# Fitting a helical minibinder to CheW

This site on the bacterial chemotaxis protein CheW posed a mixed chemical problem: a binder had to cover exposed aliphatic side chains and prolines while accommodating the polar and charged groups around them. The starting design was a 92-residue minibinder that faced the site mainly with helices 2 and 4.

Target sequence: MVDSRVSEDKAMRVVEDGQLIATFFFGPHMFGLPVEEVIEINKDLEVTPVPLAPPYVAGIINLRGQILTAINLAKRVGLKYELKEEANYHNVICGTRDEPVSLQVERIGDVINVPAHLIEPPPADIDGLDVKYVKNVSKLPDRLLVILNGDLVRASH

Starting binder: MSAEERLERLREEHPDELSRLWFLIMDVFKGVFNPDDPDSDLEDDLDEVYEYAESFAKNNGYDPEVFLRVYDVQVEVILEAWRRQDRRRRRR

All structures were predicted, and each outcome came from comparing computed interface scores rather than from measurement. Each variant was built on and compared with the reference, the best design up to that point. Mutated residues always belong to the binder.

## 1. Ser19 to Glu, Phe23 to Tyr, Gln85 to Ile

On helix 2, Ser19 grazed target Pro54, and Phe23 lay against target Tyr56 and Ser156. Gln85, on helix 4, met target Asn62. The variant ranked better and became the reference. Glu19 formed a hydrogen bond to target Tyr56 and a salt bridge to target Arg76, while Tyr23 and Ile85 found no new partners. The longer, acidic side chain plausibly helped, although its effect was not isolated.

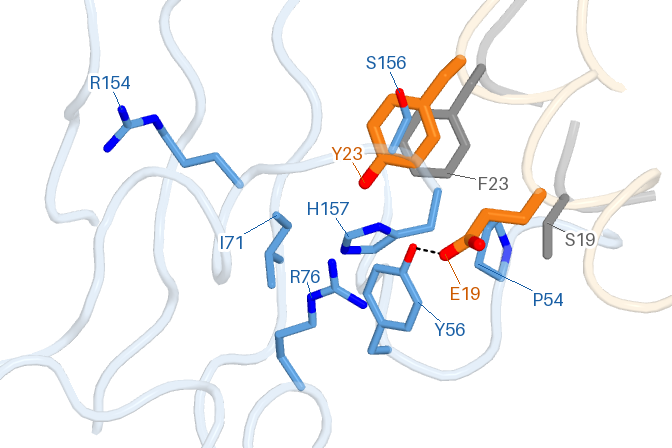
Phe23 to Tyr and Ser19 to Glu, with old side chains gray, new ones orange, and target residues including Tyr56, Arg76 and Ser156 blue. Throughout, dashed lines are the polar contacts of just the one model drawn; the text follows the consensus of the predictions, so the two can differ.

## 2. Trp22 to Phe, Gln74 to Thr

Trp22, on helix 2, covered target Val50, Ala53, Pro54, Val57 and Ile60 and hydrogen-bonded to Thr69. Gln74, on helix 4, touched target Val50 and hydrogen-bonded to the backbone of Pro51 and Leu52. The pair was predicted to be strongly deleterious. The binder could not be placed reliably, so no contacts were available to explain why.

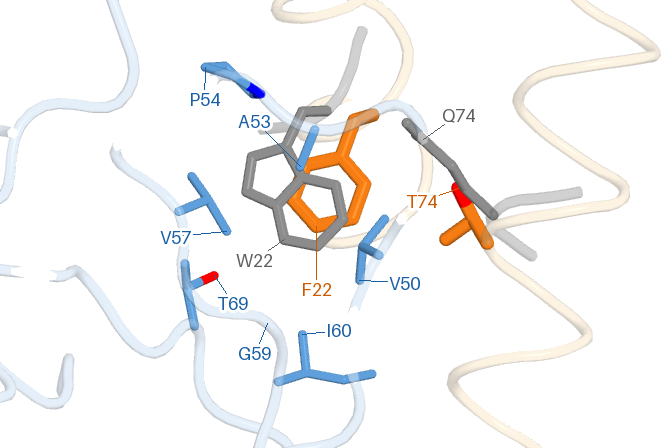
Trp22 to Phe and Gln74 to Thr, with target Val50, Ile60 and Thr69.

## 3. Asp16 to Tyr, Tyr23 to Ser, Val77 to Trp

Asp16, on helix 2, had no consistent partner, Tyr23 touched target Ser156, and Val77, on helix 4, met target Val50. This combination underperformed in silico. Trp77 additionally reached target Pro51, but Tyr16 and Ser23 only skimmed CheW. The bulky indole may have fitted poorly despite its extra reach.

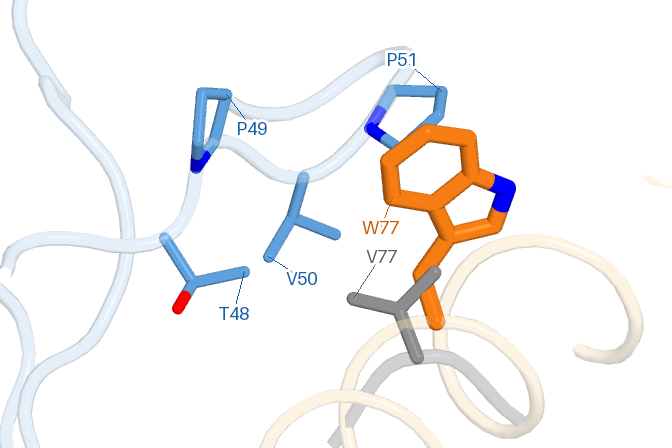
Val77 to Trp beside target Val50 and Pro51.

## 4. Asp16 to Ser, Glu19 to Phe

Asp16 lacked a stable contact, whereas Glu19 engaged target Pro54, Tyr56 and Arg76. The variant ranked far worse. Phe19 spread over a wider patch, including target Val57 and Ile71, but the hydrogen bond and salt bridge vanished, and binder Ile78 left target Ile60 and Ile67. Added nonpolar surface apparently could not replace those interactions.

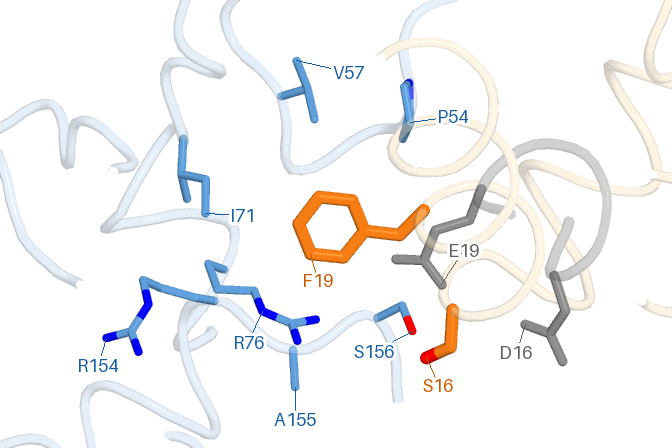
Glu19 to Phe and Asp16 to Ser near target Pro54, Arg76 and Ser156.

## 5. Tyr23 to Val, Lys30 to Arg, Phe33 to Leu

Tyr23 contacted target Ser156, Lys30 on helix 2 formed a salt bridge with target Glu99, and the loop residue Phe33 rested on target Gln66. The mutations were predicted to be neutral together and were not kept. All three replacements made only marginal contact, suggesting that the original interactions contributed little.

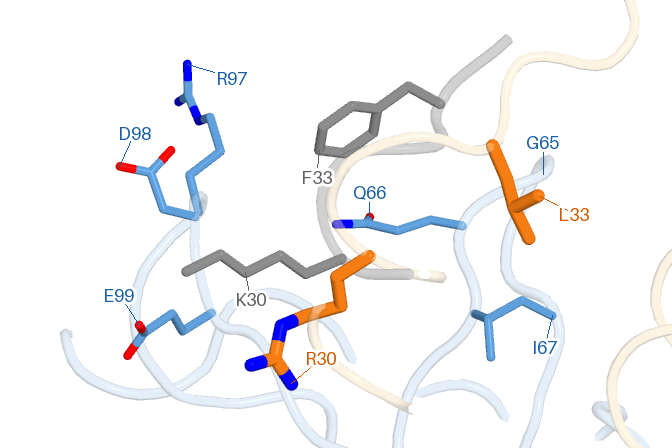
Lys30 to Arg and Phe33 to Leu near target Gly65, Gln66, Asp98 and Glu99.

## 6. Trp22 to Phe, Val77 to Ala

Trp22 occupied the hydrophobic patch around target Val50, a residue that Val77 also touched. The variant was superior by the score and became the reference. Phe22 retained most of the indole's contacts, giving up target Ile60 and the Thr69 hydrogen bond. Ala77 still met target Val50, while binder Val73 and Glu80 gained target Leu52 and Thr48, respectively. Smaller side chains may have let helix 4 settle differently. In hindsight, variant 2 probably suffered from Thr74, unless Phe22 needed Ala77 alongside it.

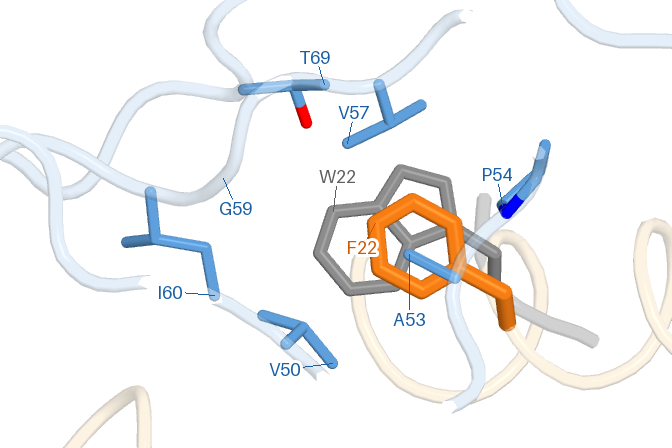
Trp22 to Phe among target Val50, Ala53, Pro54, Val57 and Thr69.

## 7. Leu18 to Ile, Gln74 to Ile, Arg84 to Tyr

Leu18, on helix 2, brushed target Leu52. On helix 4, Gln74 lay against target Val50 and Arg84 formed a salt bridge with target Glu46. The result ranked worse. Ile18 made fuller contact, but Ile74 loosened and Tyr84 had no lasting partner. Losing the charge pair, the glutamine's fit, or both was the likely cost.

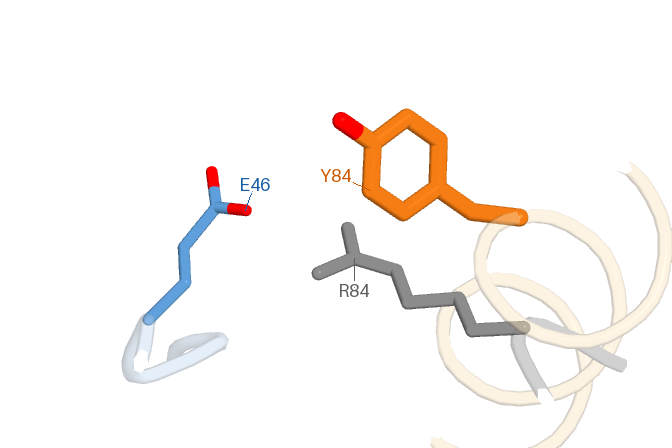
Arg84 to Tyr near target Glu46, with the old binder superimposed on the new pose.

## 8. Tyr23 to Phe, Ile85 to Glu

In this reference, Tyr23 hydrogen-bonded to target Tyr56 and touched Ser156, while Ile85 met target Asn62. The ranking was essentially unchanged, and the reference stayed. Phe23 and Glu85 packed against the same partners, so neither the hydroxyl at 23 nor a hydrophobic residue at 85 seemed essential.

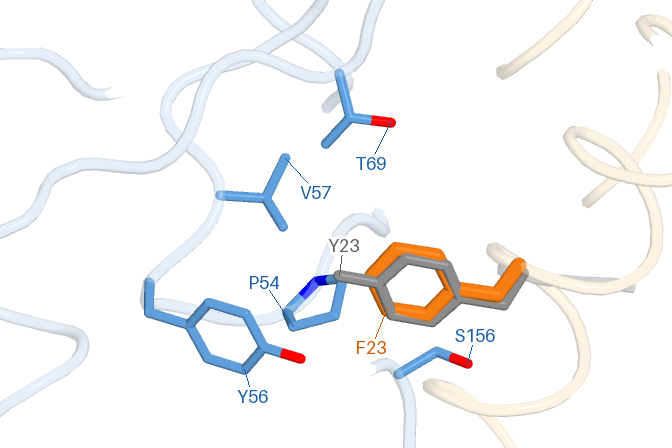
Tyr23 to Phe beside target Tyr56 and Ser156.

## 9. Leu18 to Ile, Arg84 to Lys

Leu18 lightly touched target Leu52, and Arg84 paired with target Glu46. This variant performed on par with the reference in silico and was not adopted. Ile18 rested on target Leu52, and Lys84 preserved the salt bridge while hydrogen-bonding to target Thr48. Either cation appeared adequate, and Ile18 became an unlikely explanation for variant 7.

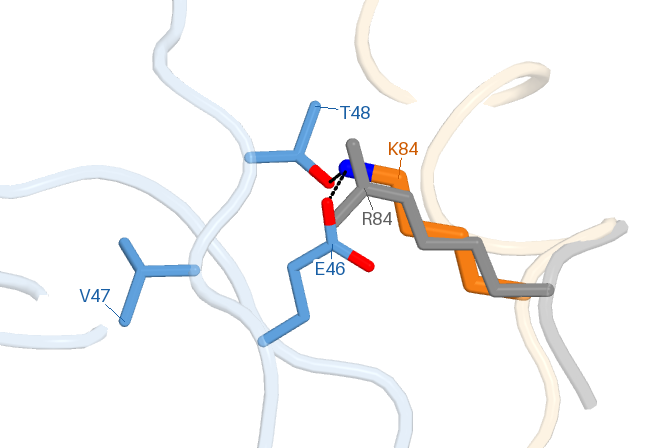
Arg84 to Lys with target Glu46, Val47 and Thr48.

## 10. Ala77 to Ile, Ala81 to Asn, Arg84 to Met

Along helix 4, Ala77 touched target Val50, Ala81 made a backbone hydrogen bond to target Asn62, and Arg84 paired with target Glu46. The set was inferior by the score. Ile77 kept its partner and Asn81 hydrogen-bonded to target Thr48, but Met84 disengaged. The missing charge and added bulk were both plausible causes.

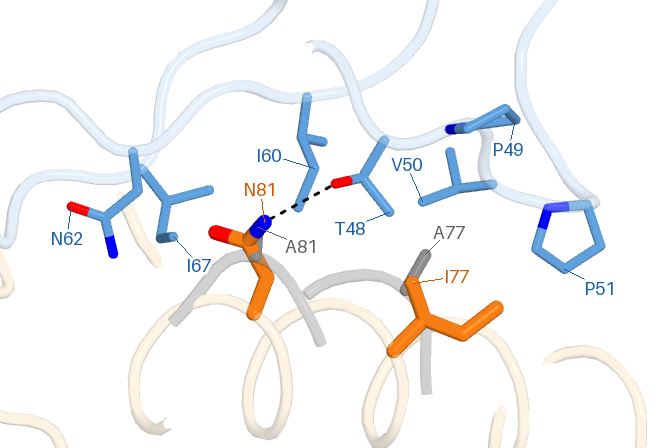
Ala81 to Asn and Ala77 to Ile facing target Thr48, Val50 and Ile60.

## 11. Leu7 to Glu, Ala81 to Lys, Arg84 to Ala

Leu7, on helix 1, leaned on target Leu52, while Ala81 and Arg84 engaged target Asn62 and Glu46, respectively. The combination was predicted to be deleterious. Lys81 reached target Thr48, Ile60 and Ile61, but Glu7 scarcely met CheW and Ala84 lost contact. A lysine one turn away apparently did not offset the lost salt bridge and leucine packing.

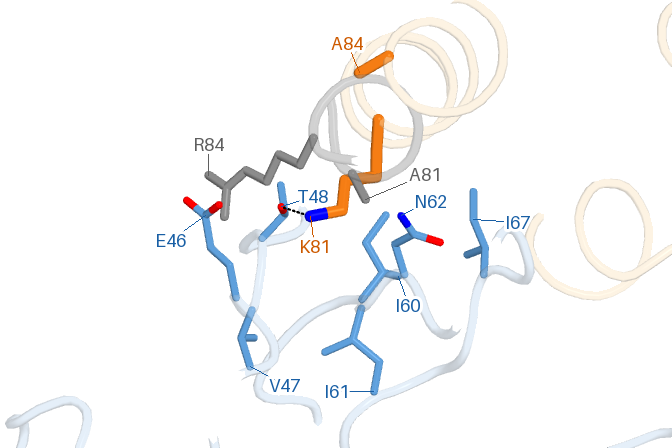
Ala81 to Lys and Arg84 to Ala near target Glu46, Thr48 and Ile60.

## 12. Lys30 to Arg, Glu80 to Lys

Lys30 now only grazed target Ile67, and Glu80, on helix 4, lay against target Thr48. The variant outperformed the reference in silico and replaced it. Arg30 skirted target Asp98 and Glu99, and Lys80 kept its threonine contact. Elsewhere, binder Leu10 reached target Leu52, and binder Tyr23 hydrogen-bonded to the backbone of target Arg154. Added positive charge may have suited the site's acidic edges, but neither new residue formed a salt bridge, leaving the cause uncertain.

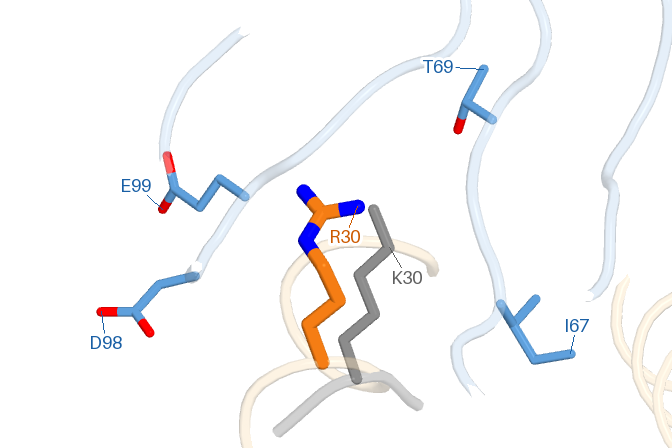
Lys30 to Arg near target Ile67, Asp98 and Glu99.

## 13. Arg11 to Lys, Val75 to Ala, Trp82 to His

Arg11, on helix 1, hydrogen-bonded to the backbone of target Pro51. On helix 4, Val75 had no regular partner and Trp82 made a backbone hydrogen bond to target Asn62. The variant ranked about level and was set aside. Lys11 lay on target Leu52, Ala75 remained uninvolved, and His82 made only light contact, suggesting tolerant positions.

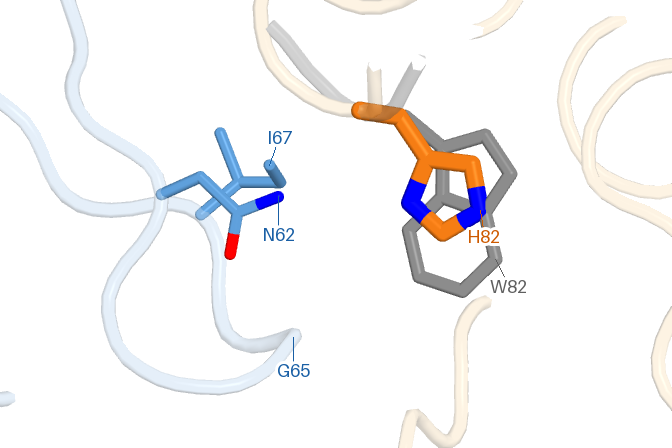
Trp82 to His with target Asn62, Gly65 and Ile67.

## 14. Leu7 to Glu, Phe33 to Tyr, Arg84 to Gln

Leu7 contacted target Leu52, Phe33 brushed target Gly65, and Arg84 linked target Glu46 and Thr48. By the score, this variant was markedly inferior. Glu7 and Tyr33 packed against those same partners, but Gln84 lost both the salt bridge and the hydrogen bond. Removing that cation and placing a carboxylate against a leucine probably both hurt.

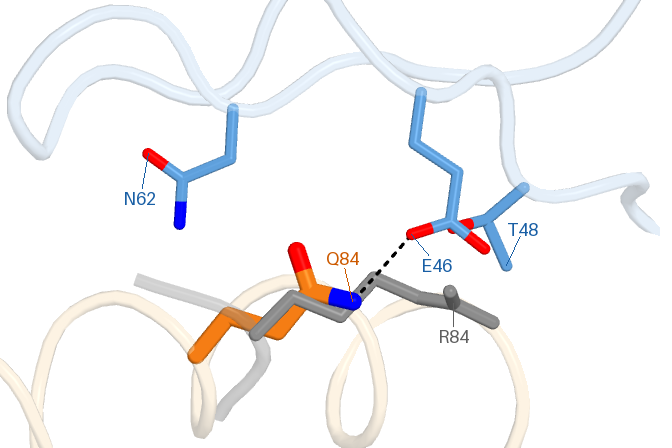
Arg84 to Gln near target Glu46, Thr48 and Asn62.

## 15. Arg20 to Thr, Phe22 to Thr

On helix 2, Arg20 just reached target Ser156, while Phe22 covered the hydrophobic patch. The pair underperformed severely in silico. Thr20 made no persistent contact, and Thr22 kept target Ala53 and Pro54 but lost Val50, Val57 and Thr69. Threonine was probably too small and polar to stand in for the ring.

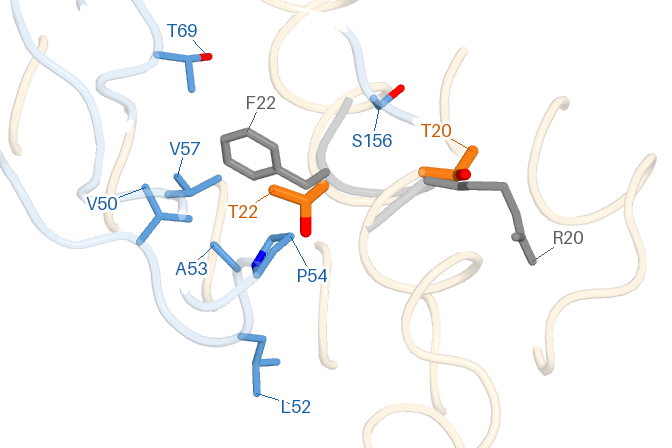
Phe22 to Thr and Arg20 to Thr with target Val50, Pro54, Val57 and Ser156.

## The resulting design

Variant 12 was the overall best and ranked far better than the start. It carried Glu19, Tyr23 and Ile85 from variant 1, Phe22 and Ala77 from variant 6, and its own Arg30 and Lys80.

Final binder: MSAEERLERLREEHPDELERLFYLIMDVFRGVFNPDDPDSDLEDDLDEVYEYAESFAKNNGYDPEVFLRVYDVQVEAILKAWRRIDRRRRRR

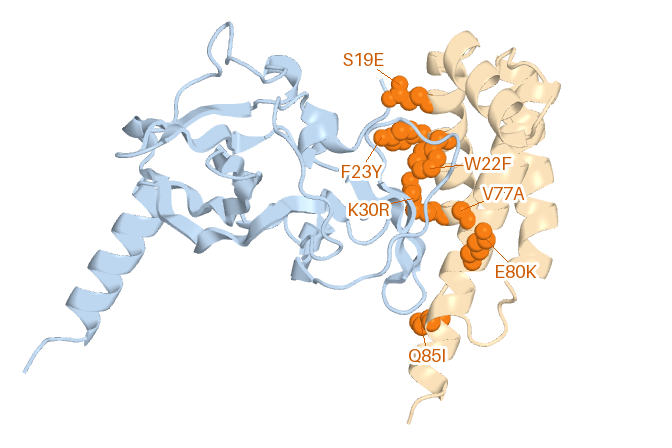
The final complex, with CheW pale blue, the binder pale orange, and side chains that differ from the start as orange spheres.

## What the predictions favored

Because mutations always came in groups, these preferences were inferred. The predictions favored a hydrophobic center, with an aromatic ring at binder position 22 over target Val50, Ala53, Pro54 and Val57, a small residue at binder position 77, and binder Gln74 and Leu7 retained against target Val50 and Leu52. Complementary polar groups flanked it: binder Glu19 near target Tyr56 and Arg76, and Arg or Lys at binder position 84 facing target Glu46. Binder Arg30 and Lys80 were favored together, while positions 11, 18, 33, 75, 82 and 85 tolerated some change, and position 23 accepted Tyr, Phe or Val.

The binder changes to avoid, by these predictions, were a small polar residue at 22, a hydrophobic ring at 19, bulk at 77, a β-branched residue at 74, an acid at 7 and an uncharged residue at 84. Larger residues at 81 also appeared only in worse-ranked variants, though always alongside the loss of Arg84.